# A nanobody for an actinomycete methyltransferase domain protein

The target is the methylated-DNA-[protein]-cysteine S-methyltransferase DNA binding domain-containing protein from Actinomycetes.

Target sequence, possibly a single domain: MSDRIDPELYAEHVLSCVEQVPRGRVTTYGAIAEVVGAHLGGGGPRQVGSIMASYGGPVPWWRVVRADGSLPASHHDEARQAYLEEGTPLRPSGSVDIRKAFWRPPEIG

Starting nanobody, numbered sequentially like the target: QVQLQESGGGLVQAGGSLRLSCAASGSDSSIFSAGWYRQAPGKQREFVAISTRRYIRYAGSVKGRFTISRDNAKNTVYLQMNSLEPEDTAVYYCNVLIGLRDYWGQGTQVTVSA

Backbone model:
């Protein structure tokens, strides 16, 4: 039998991690996948993305960005408003300035 | 250190009911989510139910029959299991997520006889 990650447990760890990203800071899909995957033995950035699309509405989803600081196109106006309110460092393009804003999730376990 | 105390398992005839409890102690931090998982012999552990701060979810096979609930004052999560079927026979584990760390109970046996 393959080592299969429990998808509900994985989703809860992802969402908990997002909840802990501080105001004015961001993390990446890959960084979340790295720490949750180290704990649970699988997963990846695509699965984090899928969880955020399905269950991410109640968490501070704008604090999770791609490695280049961008978000999926469908939420840019909402996210920009949140970044301005929280003081999140932005580039002139409107994307998040990852070098200044990045928050590394702590190791699990 | 965080400790979980599970109780409420046992032997029951099909159609019967059981209520599982899982009490958490030893942490100052709030529970982010709590859930129940089960493992039948020779099978992988599977999801049963989860209660988060925002929503409750159930596995399709138990929806309508099982109810998860929480008592925050007692740091306790419950699983009310109604209309039990022999296929529900398994060891049931509670899991609580506090901060980024999850904790597992020792397991409680539920056996449903035909």
């Amino acid at each position: 039998m393959s080592d299969r990650i429990d998808p509900e447990l994985y989703a809860e760890h992802v969402l908990s991690c997002v909840e802990q990203v501080p105001r004015g800071r961001v993390t990446t899909y890959g960084a979340i996948a790295e720490v949750v995957g180290a704990h649970l033995g699988g997963g990846g950035p695509r699965q984090v993305g899928s969880i955020m699309a399905s269950y991410g509405g109640p968490v501070p989803w704008w604090r999770v960005v791609r490695a280049d600081g961008s978000l999926p196109a469908s939420h840019h106006d909402e996210a920009r408003q949140a970044y301005l309110e929280e003081g999140t460092p932005l580039r002139p393009s409107g994307s998040v300035d990852i070098r200044k804003a990045f928050w590394r999730p702590p190791e699990i376990g | 250190q965080v400790q979980l105390q599970e109780s409420g398992g046992g032997l029951v005839q099909a159609g019967g009911s059981l209520r599982l409890s899982c009490a958490a102690s030893g942490s100052d931090s709030s529970i982010f989510s709590a859930g129940w998982y089960r493992q039948a012999p020779g099978k992988q552990r599977e999801f049963v139910a989860i209660s988060t701060r925002r929503y409750i979810r159930y596995a399709g096979s138990v929806k309508g029959r099982f109810t998860i609930s929480r008592d925050n004052a007692k740091n306790t999560v419950y699983l009310q299991m109604n209309s039990l079927e022999p296929e529900d026979t398994a060891v049931y584990y509670c899991n609580v997520l506090i901060g980024l760390r999850d904790y597992w109970g020792q397991g409680t046996q539920v056996t449903v006889s035909a």

Every structure and every effect on binding below is a computed estimate, and none has been measured.

## CDR1 and CDR3

The first variant makes the replacement S33N in the binder's CDR1. The old serine has no contacts to assign, because the starting design has no reliable placement on the target. S33N seems to diminish predicted affinity. The variant's placement is also uncertain, so contacts cannot explain the loss, and the starting design stays.

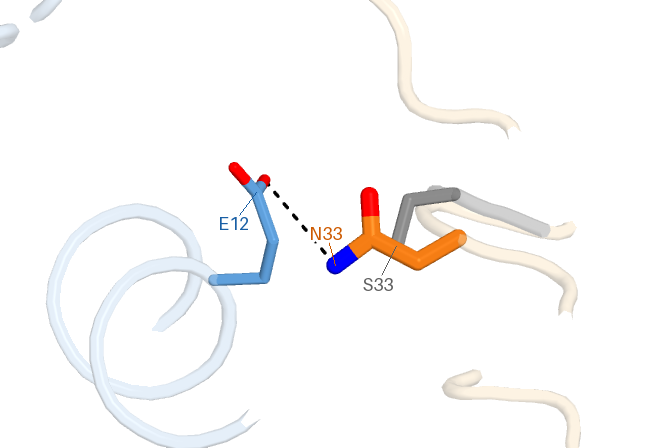
S33N near target E12, with the old side chain gray, the new one orange and target residues blue. In every panel, a dashed line is a polar contact in that particular model; some don't hold up in repeat predictions, and the text doesn't count them.

Next comes D28T/L97F/L100Y, one replacement in CDR1 and two in CDR3, again at residues with no assignable contacts. Once it is made, the modelled interaction is strengthened, and this becomes the best design so far. F97 lies against target H13, S16 and I108. Y100 rests on target S16, C17, Q20, P106 and I108, and hydrogen-bonds to the backbone of P106 and, through its own backbone, to that of G109. T28 makes no lasting contact. The broad rings plausibly anchor CDR3, though no single replacement can take the credit.

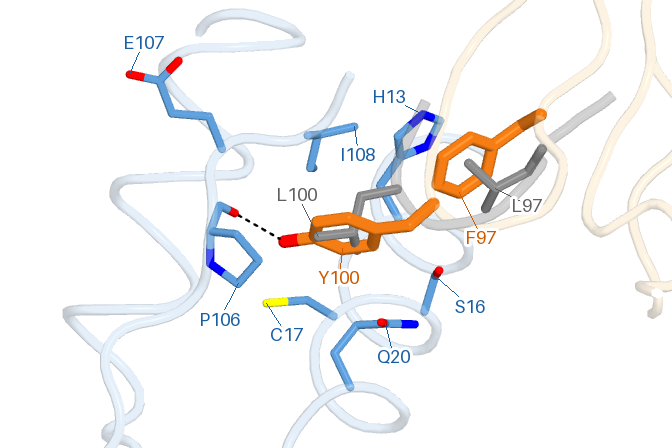
L100Y and L97F with target H13, S16, C17, Q20, P106 and I108.

## The CDR2 loop

Binder T52 rests against target E12, and the next variant is T52Q. The predicted verdict is strongly stabilizing for binding, and the variant is carried forward. Q52 hydrogen-bonds to E12, probably because its longer side chain brings an amide within reach of the carboxylate. The whole binder shifts as well. Its F32 gains target L15 and V59, and its S33 also hydrogen-bonds to E12, while CDR3 gives up some contact with target I108 and G109. The benefit may belong to this new arrangement as much as to the glutamine's own bond.

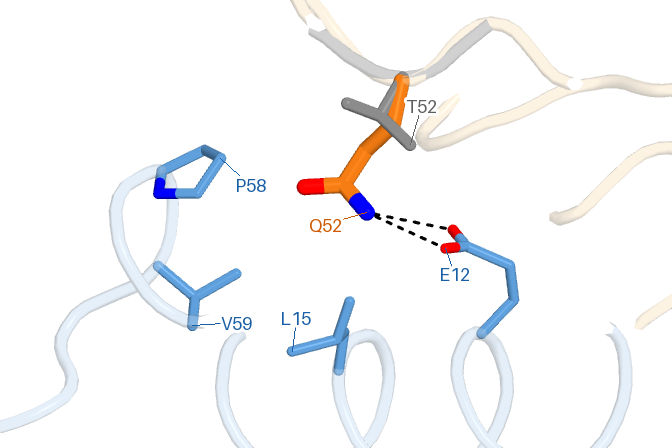
T52Q with target E12, L15, P58 and V59, the old binder laid onto the new pose.

I50Y changes another binder residue that touches target E12. It seems to diminish predicted affinity sharply, and the model can no longer place the binder with confidence. The tyrosine ring may be too large for the space the isoleucine fills.

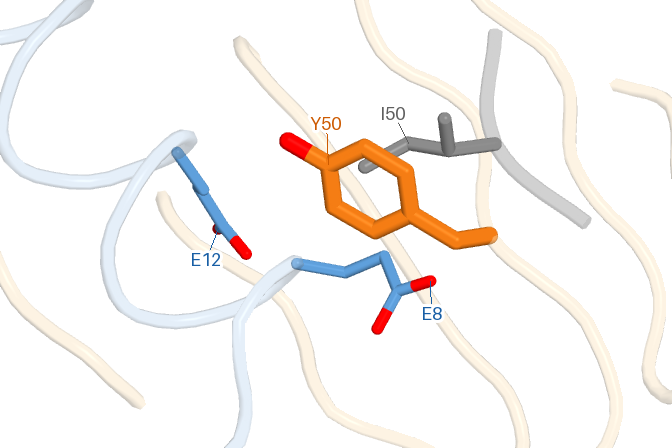
I50Y with target E8 and E12.

R57Q replaces a binder arginine that forms a salt bridge with target E8 and both leans on and hydrogen-bonds to target Y55. Once it is made, the modelled interaction is badly undermined, and no dependable pose remains. Glutamine can still donate hydrogen bonds, but it is shorter and uncharged, so the lost salt bridge is a likely cause.

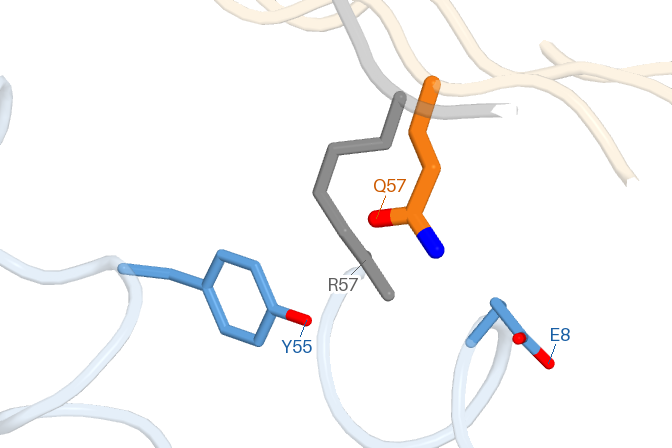
R57Q with target E8 and Y55.

I50D returns to the binder isoleucine beside target E12. It is predicted to be strongly destabilizing, and the placement is again uncertain. Aspartate would bring a negative charge close to a glutamate. Taken with the tyrosine result, this suggests that the position suits a medium-sized, nonpolar side chain. The T52Q design remains the best so far.

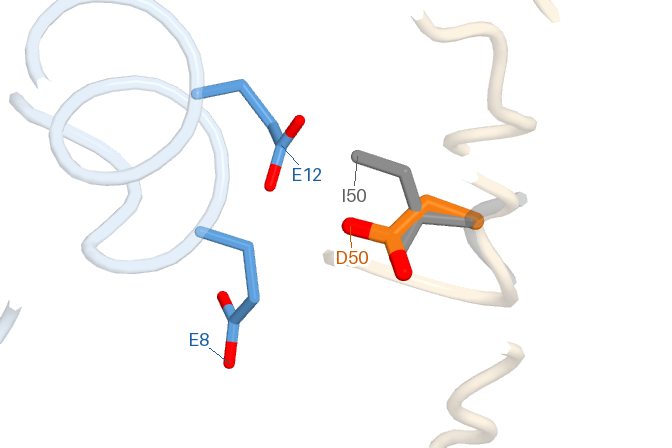
I50D with target E8 and E12, the variant laid onto the earlier design's pose.

## Side chains along CDR1 and CDR3

F32V/S33L/R101P changes three binder residues. F32 covers target L15, S16, E19 and V59, S33 hydrogen-bonds to target E12, and R101 only grazes target G109. The combination seems to diminish predicted affinity greatly, leaving no trustworthy pose. Valine offers less surface than a ring, leucine's side chain cannot hydrogen-bond, and proline constrains the backbone. Any of these could be responsible.

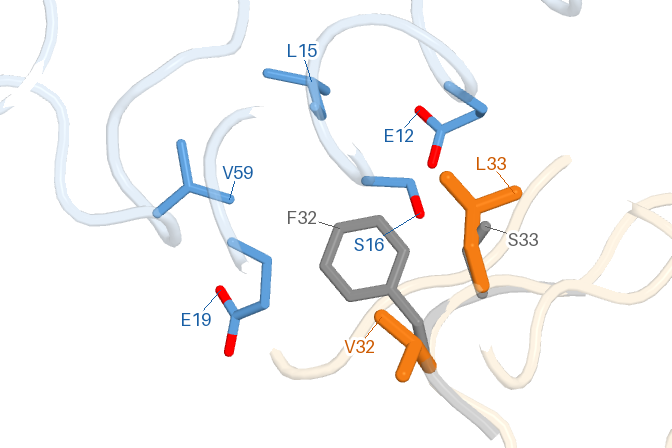
F32V and S33L with target E12, L15, S16, E19 and V59, the variant laid onto the earlier design's pose.

Y100I replaces the binder tyrosine that touches target S16, C17, Q20, P106 and I108 and hydrogen-bonds to the P106 backbone. Once it is made, the modelled interaction is strengthened, giving a new best design so far. I100 keeps only C17, P106 and I108, the nonpolar part of that patch. Elsewhere, binder R57 gains a salt bridge with target E12, and binder D102 a hydrogen bond to target H39. A compact side chain may let the surrounding loops settle better, which shows why a residue should not be judged by its own contacts alone.

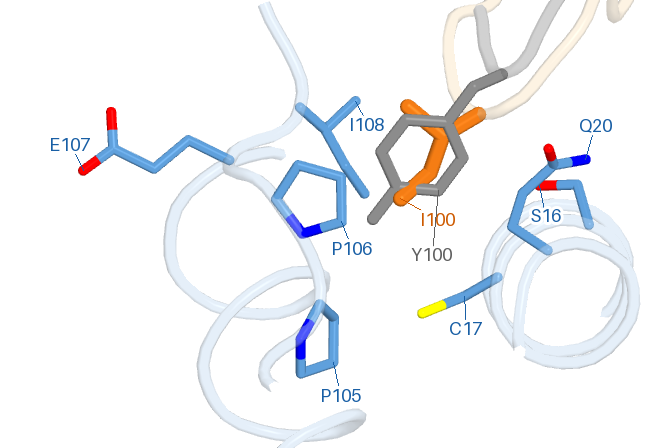
Y100I with target S16, C17, Q20, P106 and I108.

The next variant is R53N/G99P/I100Y. Binder R53 forms a salt bridge with target E19, G99 brushes target S16 and Q20, and I100 sits on the nonpolar patch just described. The predicted verdict is strongly destabilizing, with no clear placement. Tyrosine at 100 was compatible with a defined pose before, so suspicion falls more on the lost charge or the proline.

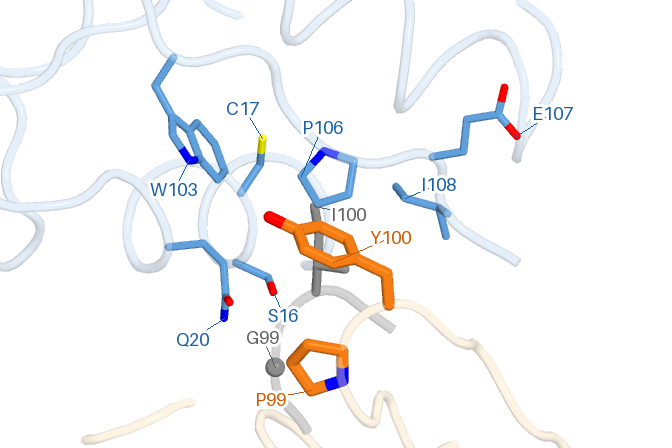
I100Y and G99P with target S16, C17, Q20, P106 and I108.

G99P alone tests the binder glycine that lightly touches target S16 and Q20. It seems to diminish predicted affinity sharply, and the pose is again unresolved. Proline is therefore enough to account for the previous result. Glycine may allow a turn or a close approach that proline cannot.

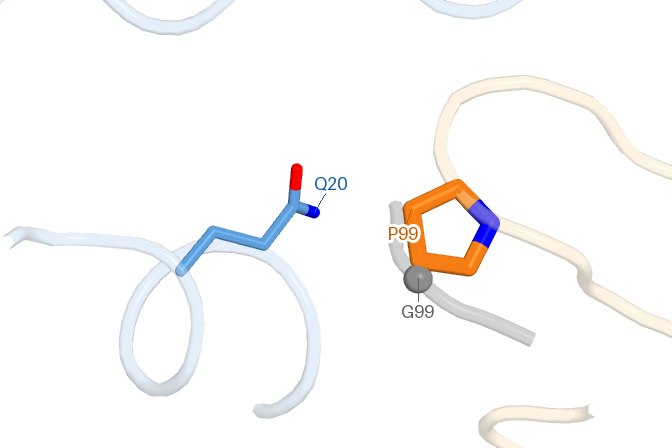
G99P with target Q20.

## CDR2 and position 99 of CDR3

Y55F removes the hydroxyl from the binder's Y55, which rests on target P58. Once it is made, the modelled interaction is preserved at about the level of the best design so far, which is retained. F55 still rests on P58, so the ring appears sufficient for this contact. Binder Q44 gains a hydrogen bond to target S2, while binder D102 loses its bond to target H39.

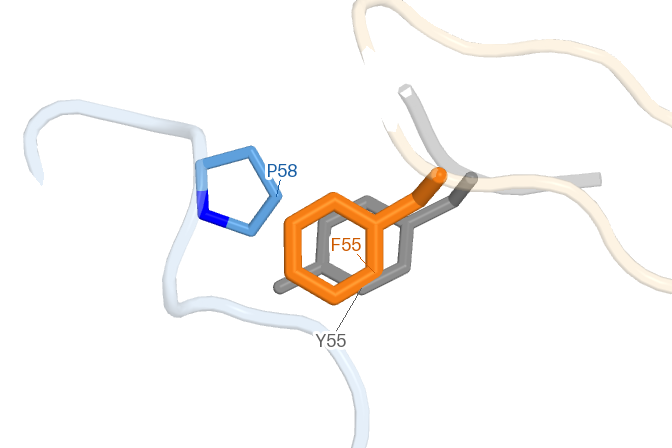
Binder Y55F with target P58.

T28D/R53S/G99S changes binder T28, which has no lasting contact, R53, which pairs with target E19, and G99, beside target S16 and Q20. The predicted effect is strongly destabilizing. D28 and S53 make no stable contact, and S99 grazes the same residues as the glycine. Binder Y55 moves from target P58 to target Y55, and the contacts of binder I50 with target E8 and binder D102 with target H39 disappear. The missing salt bridge is a plausible cause, but it is not isolated here.

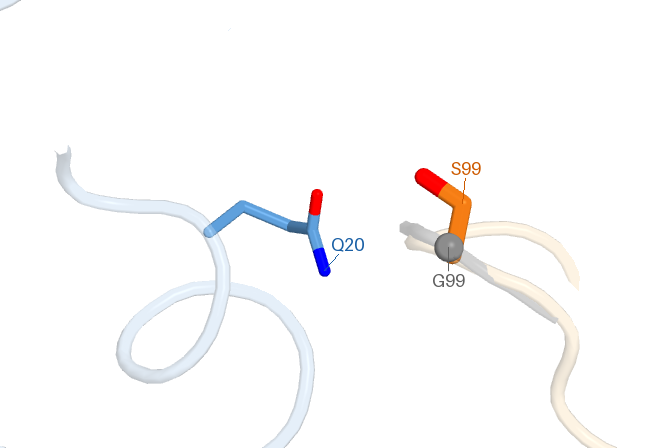
G99S with target Q20.

Q52T restores the binder's original threonine in place of the glutamine that hydrogen-bonds to target E12. It seems to diminish predicted affinity greatly, and the binder loses its defined position. This mirrors the earlier gain and supports the idea that the amide's reach helps set the pose.

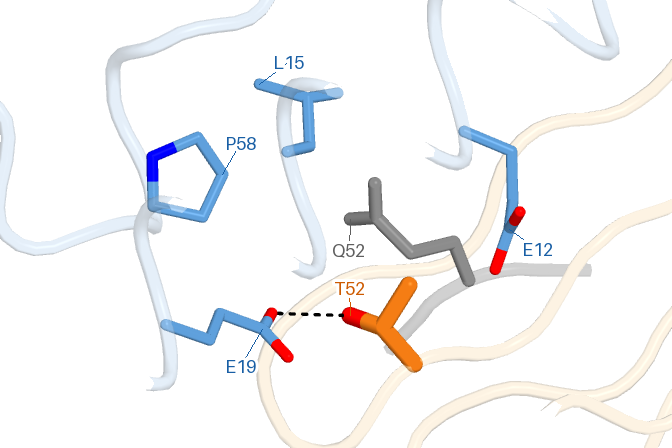
Q52T with target E12, L15, E19 and P58.

G99F puts a ring where the binder glycine just meets target S16 and Q20. Once it is made, the modelled interaction is severely undermined, with no convincing pose. Since proline and phenylalanine each do poorly alone, the site probably needs glycine's small size, its flexibility or both. Light contact need not mean spare room.

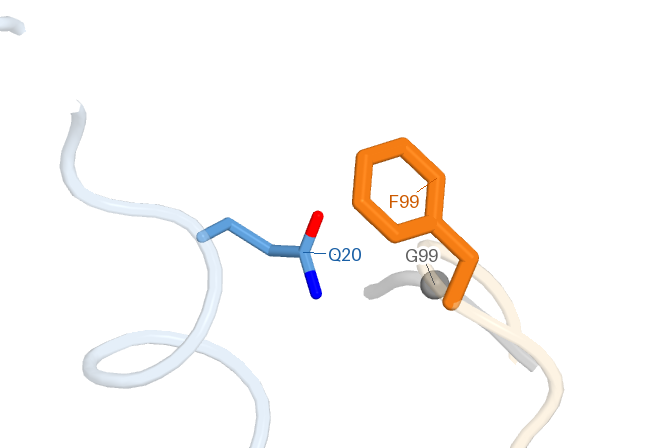
G99F with target Q20, the variant laid onto the earlier design's pose.

## Position 32 of CDR1 and the other loops

F32M replaces the binder ring that spans target L15, S16, E19 and V59. The predicted verdict is strongly destabilizing. M32 only skims E19. Binder S33 gains contact with target E12, and binder R53 forms a salt bridge with E12 and touches target L15, but binder R57 loses E12 and binder I50 loses target E8. A flexible nonpolar chain apparently cannot stand in for the flat ring.

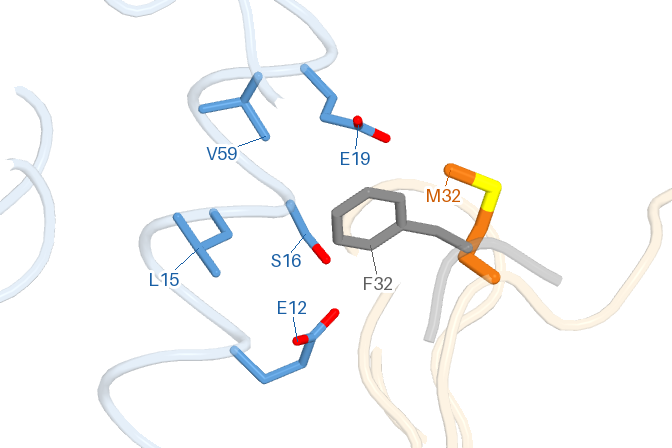
F32M with target E12, L15, S16, E19 and V59.

In I50E/Y55I/G99E, the binder residues replaced are I50, against target E8 and E12, Y55, against target P58, and G99, near target S16 and Q20. The combination seems to diminish predicted affinity sharply, and no reliable placement emerges. It adds negative charge facing an acidic helix, removes a ring and replaces the glycine, so the causes cannot be separated.

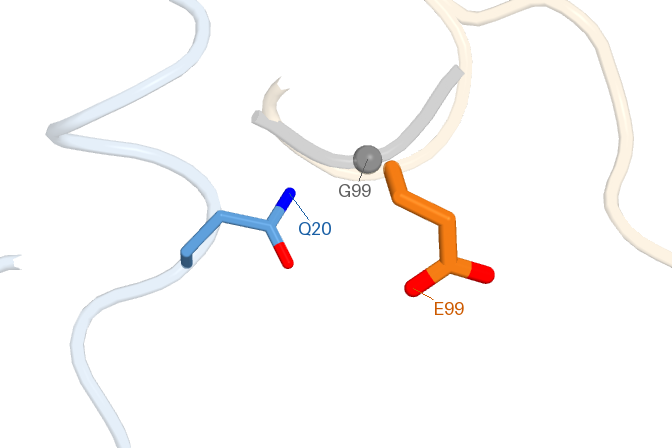
G99E with target Q20, the variant laid onto the earlier design's pose.

F32I tries a branched side chain in place of the binder ring over target L15, S16, E19 and V59. Once it is made, the modelled interaction is greatly undermined. Like methionine, I32 makes only glancing contact with E19. Binder R53 gains close contact with E19 and the binder G99 backbone bonds to S16, but binder Y37 loses its hydrogen bond to the target L9 backbone and binder R57 its salt bridge with target E12. Shape seems to matter here beyond hydrophobicity.

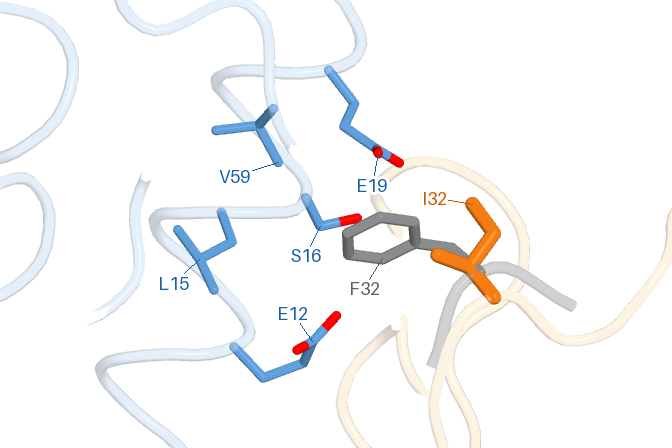
F32I with target E12, L15, S16, E19 and V59.

F32L/F97Q/I100L changes that same binder ring, along with F97, which lies on target L9, E12, H13 and S16, and I100, on target C17, P106 and I108. It is predicted to be strongly destabilizing, and the pose is undetermined. Losing both rings is a reasonable explanation, but the result says little about leucine at 100 by itself.

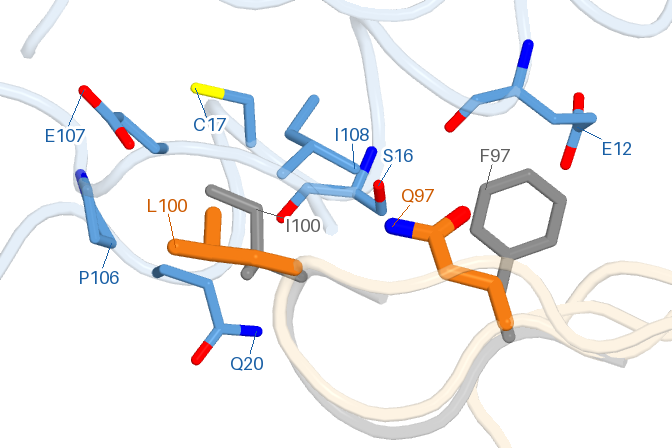
I100L and F97Q with target E12, S16, C17, Q20, P106 and I108, the variant laid onto the earlier design's pose.

Q52T/I56T/F97L replaces binder Q52, bonded to target E12, I56, which has no lasting contact, and F97, on target L9, E12, H13 and S16. It seems to diminish predicted affinity greatly. T52 hardly reaches E12, T56 stays clear of the target, and L97 keeps the ring's contacts except L9. Binder F32, Y37 and Y55 lose contacts with target V59, L9 and P58, respectively. New contacts from binder R54 to target P58, R57 to target E8 and G99 to target S16 do not compensate. Q52T did poorly alone, so it could account for the loss.

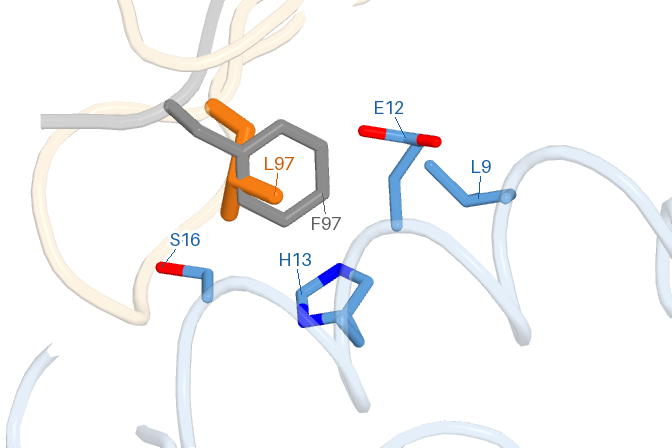
F97L with target L9, E12, H13 and S16.

## What the target wants from a binder

The best design overall is the one reached with Y100I, which differs from the start by D28T/T52Q/L97F/L100I. It is predicted to bind far better than the starting nanobody, although confidence in its modelled interface is only moderate.

Final sequence: QVQLQESGGGLVQAGGSLRLSCAASGSTSSIFSAGWYRQAPGKQREFVAISQRRYIRYAGSVKGRFTISRDNAKNTVYLQMNSLEPEDTAVYYCNVFIGIRDYWGQGTQVTVSA

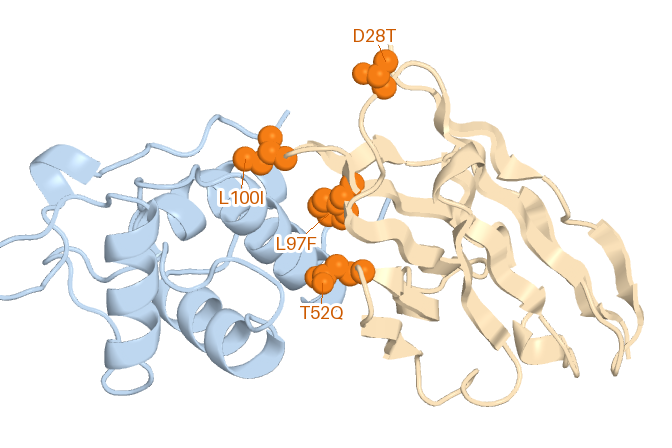
The final complex, with the target pale blue, the binder pale orange and side chains that differ from the start shown as orange spheres.

The predictions favor a binder that meets the target's acidic helix with hydrogen-bond donors and positive charge. Target E12 is central, engaging binder S33, Q52 and R57, and single replacements support both the glutamine and the arginine. Binder R53 pairs with target E19, though it was never changed alone.

Around these polar contacts, the models prefer well-fitted nonpolar side chains: phenylalanine at binder 32 over target L15 and V59, isoleucine at 50 beside target E8 and E12, and isoleucine rather than tyrosine at 100 against target C17, P106 and I108. Binder F97 lies along the helix, with its benefit not isolated, and either tyrosine or phenylalanine serves at binder 55 against target P58. The framework adds untested contacts, including Y37 and W104 on target L9 and a salt bridge from R45 to target D6.

The predictions argue against an acidic or bulky residue at binder 50, threonine at 52, losing the charge at 57, an aliphatic side chain at 32, and replacing the glycine at 99.